Researcher: The target is an anti-sigma factor antagonist from an unclassified Pseudanabaena, possibly just one domain of it.

Target sequence: MTTFTATAPTISLTAFKSGTALVLRPDAARLDLEVAEQLLQRVESYFSANQLMNREQDVTVLVDLQNVAFLDSKGLGALLSALKIASAHNGKLFLCSLQESVRLLCEITKMDRVFTIFEDCESFSQYSANMLEGDLRDRPLITL

Starting minibinder: NFFDKFYNFDKVLKIFDKVMEEVEEEYAKEHGVSPPDFEESPEFVKYLRKYKDKIPIELWKLLQ

Modeller: All structures and binding outcomes here are computed predictions, and none is an experimental measurement.

Researcher: With the starting design as the baseline, what does V45A do in the binder's third helix?

Modeller: The model finds the mutant about as likely to bind. V45 rests against target E100 and S101, while the shorter alanine only grazes target S101 and L104. The valine's extra bulk seems dispensable, and the baseline stays.

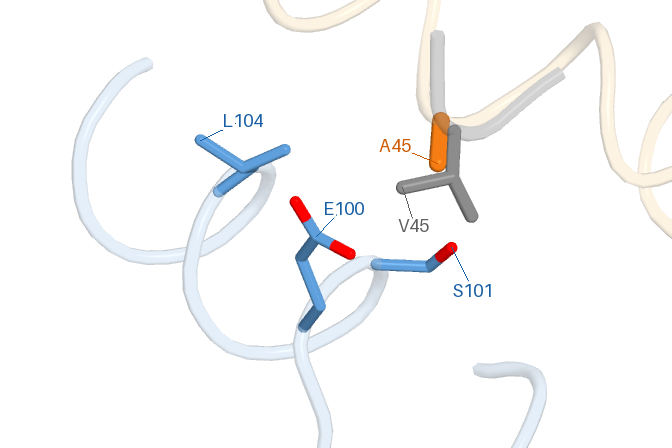
V45A beside target E100, S101 and L104, with the old side chain gray, the new one orange and target residues blue. Dashes in these pictures mark polar contacts in a single prediction; the discussion ignores those that don't recur across predictions.

Researcher: And F6W, in the first helix?

Modeller: The predicted chance of binding is essentially unchanged. Neither ring makes lasting contact with the target in this pose, and F6 is retained.

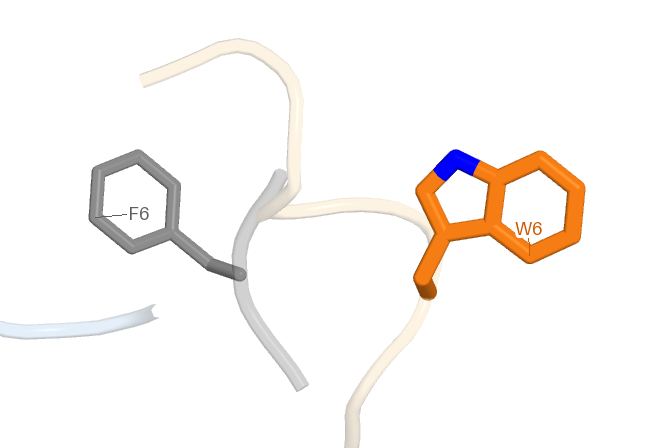
F6W, with no target residue near enough to draw.

Researcher: What about K5R in the first helix with I15M in the second?

Modeller: By the model, binding is no more or less likely. Position 5 stays clear of the target. The flexible methionine settles against target T109, which I15 only brushes, but binder I55 loses target I108. Neither replacement is kept.

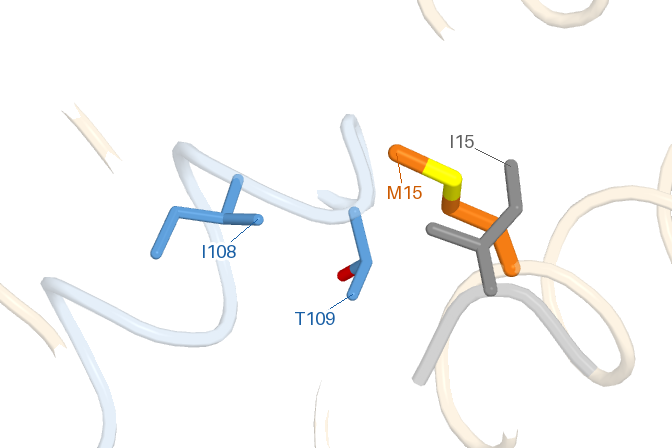
I15M near target I108 and T109.

Researcher: How does Y7M fare together with I15S?

Modeller: This mutant is about as likely to bind as the baseline, by the model, and is set aside. Y7 lies against target R113 and V114, whereas neither M7 nor S15 holds a contact. Binder I55 also leaves target I108. The contacts don't explain why these losses cost so little.

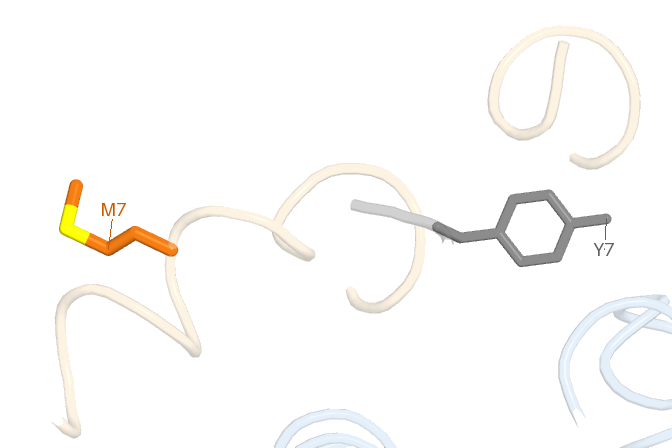
Y7M, with no target residue within drawing range.

Researcher: Suppose F6Y is paired with the loop replacement E39S.

Modeller: The predicted likelihood of binding holds steady, so the baseline does too. Y6, like F6, stays off the target. E39 forms a salt bridge with target R30 and leans on target F70; the small, neutral serine gives up the bridge and scarcely reaches the ring. Binder P56 picks up target I108.

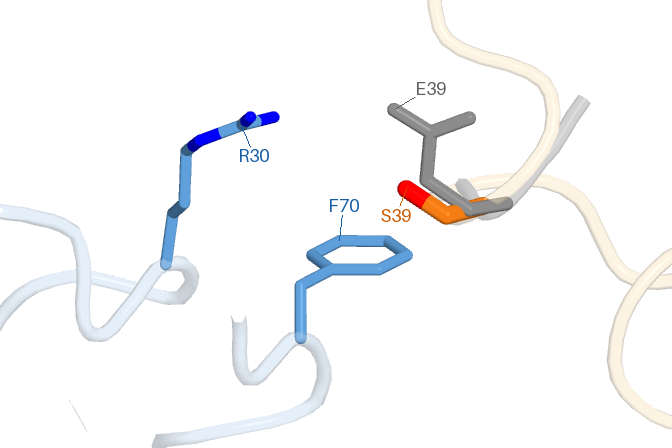
E39S next to target R30 and F70.

Researcher: What happens with E39D plus K52I, in the third helix?

Modeller: Binding comes out about equally likely in the model. The shorter aspartate still pairs with target R30 but loses F70. Isoleucine preserves the lysine's contact with target I108 but cannot form its salt bridge to target E107. That charge pair looks optional here. Neither replacement carries forward.

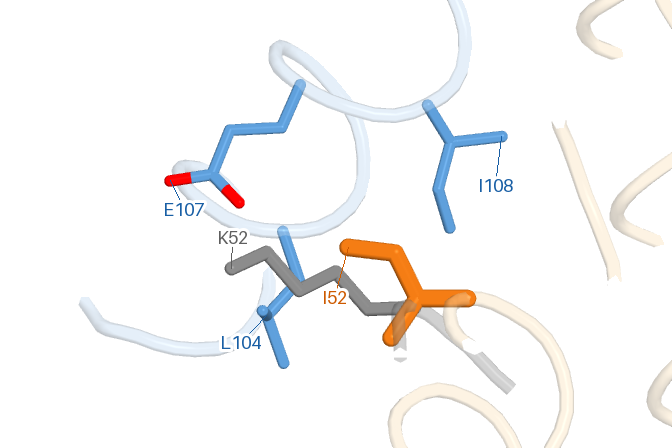
K52I among target L104, E107 and I108.

Researcher: And E39D with L13F, in the second helix?

Modeller: The model sees no real change in the chance of binding. D39 again bridges to target R30. L13 sits against target S73 and L76, while the larger phenylalanine lies over target G77. Binder F6 gains target V114, but binder D17 loses its hydrogen bond to target S73, and binder M20 leaves target L105. The baseline stands.

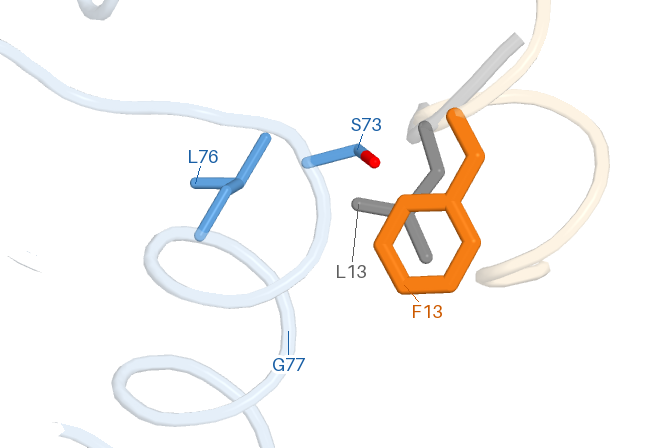
L13F by target S73, L76 and G77.

Researcher: What does E39G do alone?

Modeller: It leaves the design about as likely to bind, by the model, and is not adopted. Glycine has no side chain to pair with target R30 and hardly meets target F70. The bridge probably contributes little, as is common for charge pairs exposed to water.

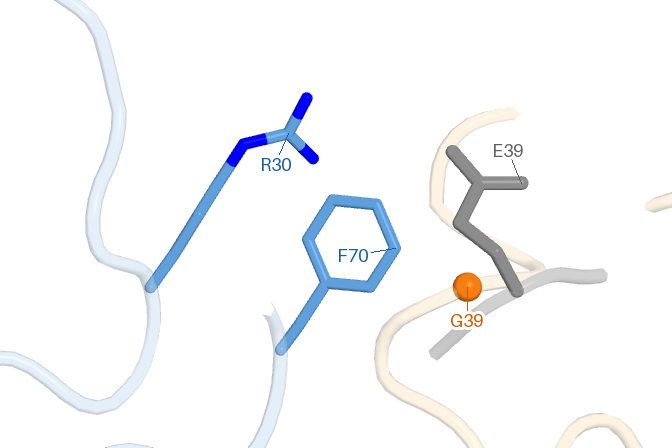
E39G near target R30 and F70.

Researcher: What about a charge at position 13, with L13E?

Modeller: Predicted binding is neither more nor less likely. Glutamate keeps target S73 and exchanges the leucine's contact with target L76 for a salt bridge to target K74. Binder F3, F9 and V12 gain target K84, S81 and L76 respectively, while binder M20 loses target L105. These changes may offset one another, and L13 stays.

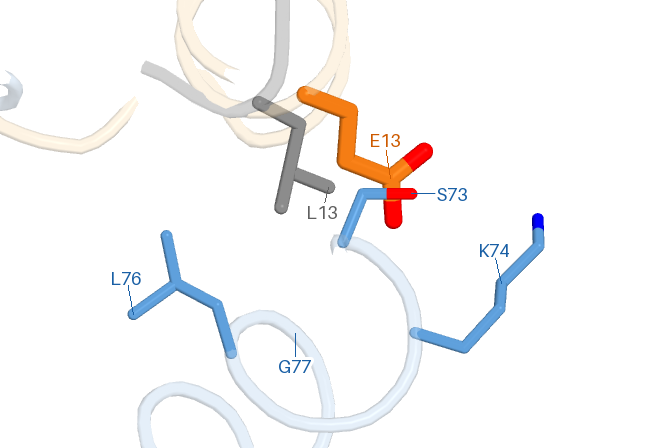
L13E with target S73, K74, L76 and G77.

Researcher: And E39Q?

Modeller: The mutant's modelled chance of binding matches the baseline's, so E39 remains. Glutamine is long enough to rest on target F70 but lacks the charge to bridge to target R30. Binder I55 slips off target I108. Again, the loop's charge appears unnecessary.

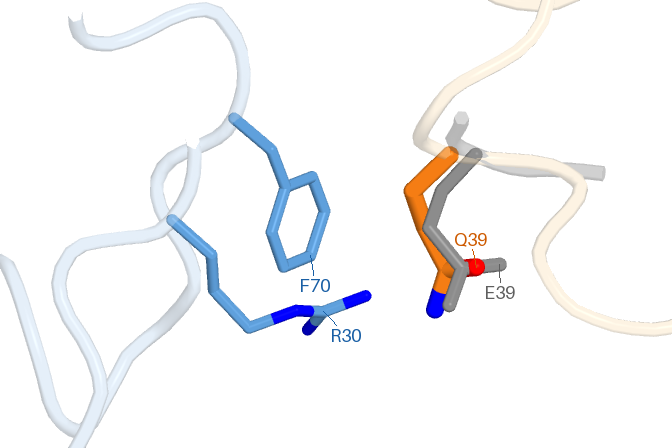
E39Q alongside target R30 and F70.

Researcher: How about V12N in the second helix with P56S in the third?

Modeller: This mutant is more likely to bind, by the model, and becomes the baseline. N12 gives up the valine's contact with target M111. P56 has no lasting contact, but serine nestles against target I108 and hydrogen-bonds to its backbone, which proline cannot do.

The pose also shifts. Binder F2, F3 and F6 gain target K110, V114 and L76 respectively, while binder F9 leaves target L80 and binder F16 leaves target L71 and L105. The new hydrogen bond and the first helix's new seating may both help, but neither replacement can be credited alone.

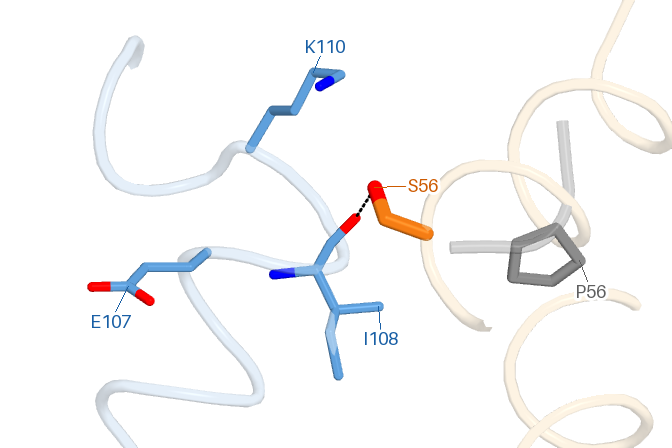
P56S beside target E107, I108 and K110.

Researcher: From there, what do F2E in the first helix and D17R in the second do?

Modeller: The model makes this mutant far less likely to bind and cannot place it reliably. In the baseline, F2 lies against target K110 and V114, and D17 hydrogen-bonds to both the side chain and backbone of target S73. Glutamate may suit the partly greasy patch poorly, or the long, positive arginine may not fit at S73. The two effects cannot be separated, and both replacements are dropped.

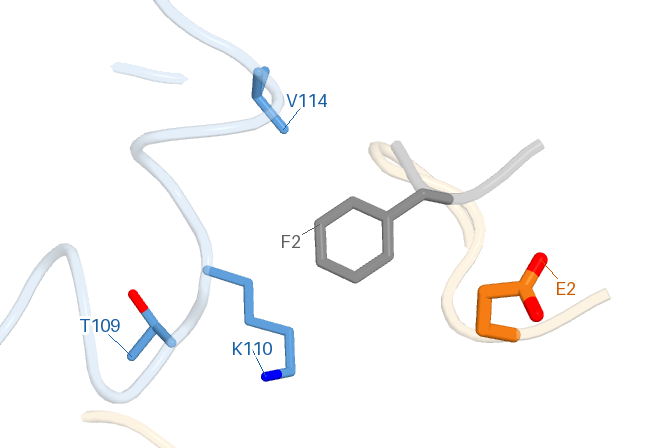
F2E near target T109, K110 and V114.

Researcher: What about F2L by itself?

Modeller: Binding becomes more likely, by the model, and L2 joins the baseline. Leucine keeps target V114 and trades target K110 for R113. A smaller, branched hydrophobe may fit better than a ring between the valine and the arginine's aliphatic stem.

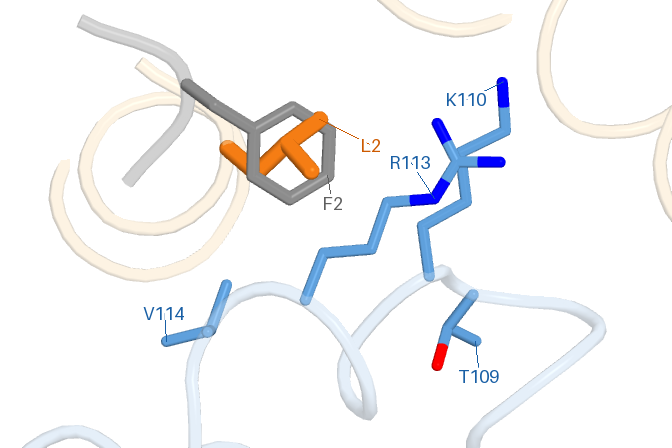
F2L with target T109, K110, R113 and V114.

Researcher: And F6R combined with L59V, in the third helix?

Modeller: That mutant is much less likely to bind in the model, with no dependable bound arrangement. In the baseline, F6 now touches target L76 and T109, and L59 rests on target I108 and T109. Arginine could bury a charge on a largely nonpolar surface, and valine could fall short of the leucine's reach. Either or both may be responsible, and the baseline is retained.

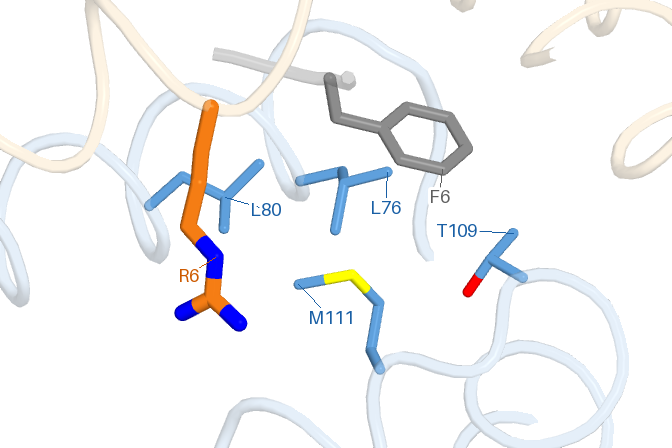
F6R among target L76, L80, T109 and M111.

Researcher: What does F6W do alongside F16Y, in the second helix?

Modeller: By the model, the pair is more likely to bind, and both replacements carry forward. Where F6 meets target L76 and T109, tryptophan spans target L80, T109 and M111 and hydrogen-bonds to the T109 backbone. F16 touches target D72, S73 and T109; tyrosine lies against target L71, D72, L76 and T109 and hydrogen-bonds to the L71 backbone.

Each new ring offers a broad face and a hydrogen-bond donor, which plausibly suits a greasy surface with exposed backbone. Their shares are unknown, since the earlier, neutral F6W comes from a pose where position 6 is off the target.

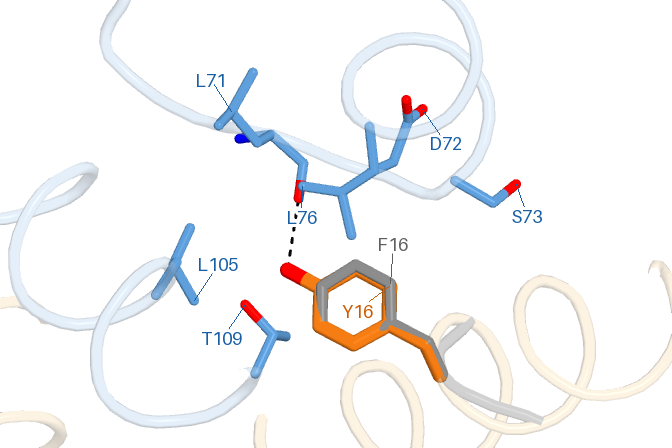
F16Y surrounded by target L71, D72, S73, L76, L105 and T109.

Researcher: How does E40I fare, in the loop?

Modeller: The predicted chance of binding stays level, and E40 is kept. In this baseline the glutamate simply leans on target A69, as does isoleucine, so charge seems to matter little there. Binder Y16 adds a contact with target S73.

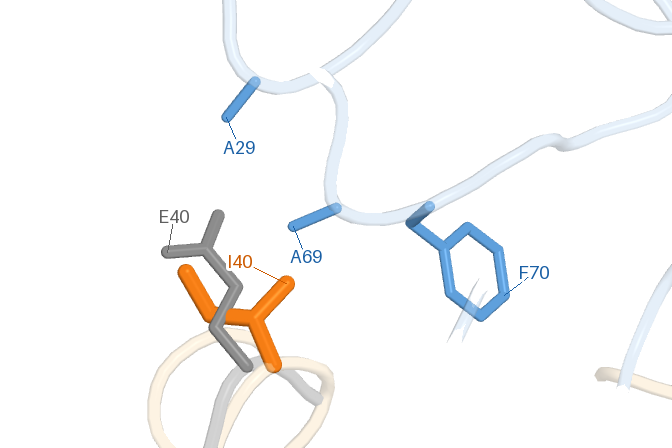
E40I near target A29, A69 and F70.

Researcher: And F3Y in the first helix with L59F?

Modeller: The mutant is far less likely to bind, by the model, and is discarded. F3 fits among target L80, L83, K84 and V114, but tyrosine retains only L83. F59 keeps target T109 and loses the leucine's contact with target I108. Binder Y7 also leaves target L80 and S81, and binder D17 loses its hydrogen bond to the target S73 backbone.

New contacts from binder F9, L13 and Y16, to target L80, G77 and S73 respectively, do not make up for this. A hydroxyl in a nonpolar pocket or an oversized ring at 59 could each unsettle the fit.

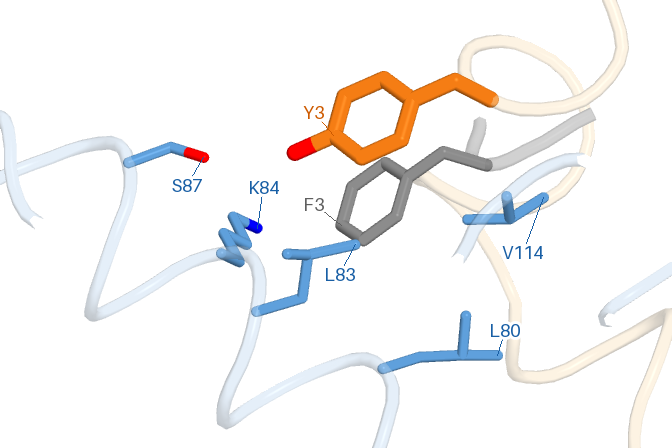
F3Y by target L80, L83, K84, S87 and V114.

Researcher: Which design comes out best overall?

Modeller: The one carrying F2L, F6W, V12N, F16Y and P56S. By the model, it is far more likely to bind than the starting design, and its interface is predicted with confidence.

Final minibinder: NLFDKWYNFDKNLKIYDKVMEEVEEEYAKEHGVSPPDFEESPEFVKYLRKYKDKISIELWKLLQ

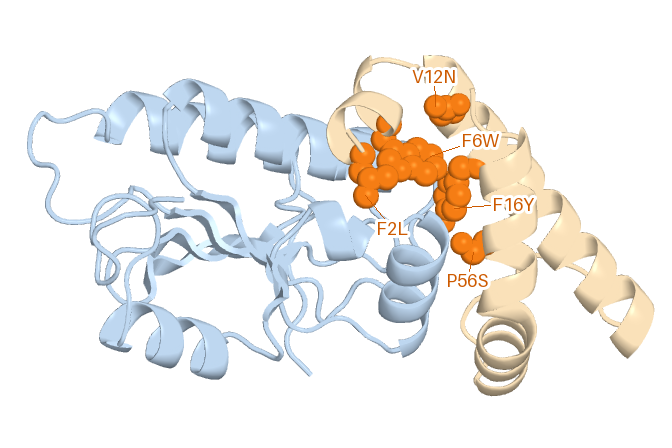
The final complex, with the target pale blue, the binder pale orange and side chains that differ from the start as orange spheres.

Researcher: What does this target want from a binder?

Modeller: The predictions favor hydrophobic coverage of the surface around target L76, L80, L83, I108, M111 and V114, combined with hydrogen bonds to nearby backbone. In the binder's first helix, that means leucine over phenylalanine at 2, with F3, W6 and Y7 gathered around target L80. Binder W6, Y16 and S56 bond to the backbone of target T109, L71 and I108 respectively, though each enters as part of a pair. Binder D17 engages target S73, while I55, L59 and W60 cover the stretch from target I108 to K110.

Binder positions 13, 39, 45 and 52, tested in the earlier pose, and position 40 tolerate the replacements tried, and the salt bridges to target R30 and E107 appear expendable. The predictions disfavor F2E with D17R, F6R with L59V, and F3Y with L59F. Although none of those replacements is isolated, they suggest avoiding charged or polar groups in the first helix's hydrophobic contacts, charge reversal at 17 and size changes at 59.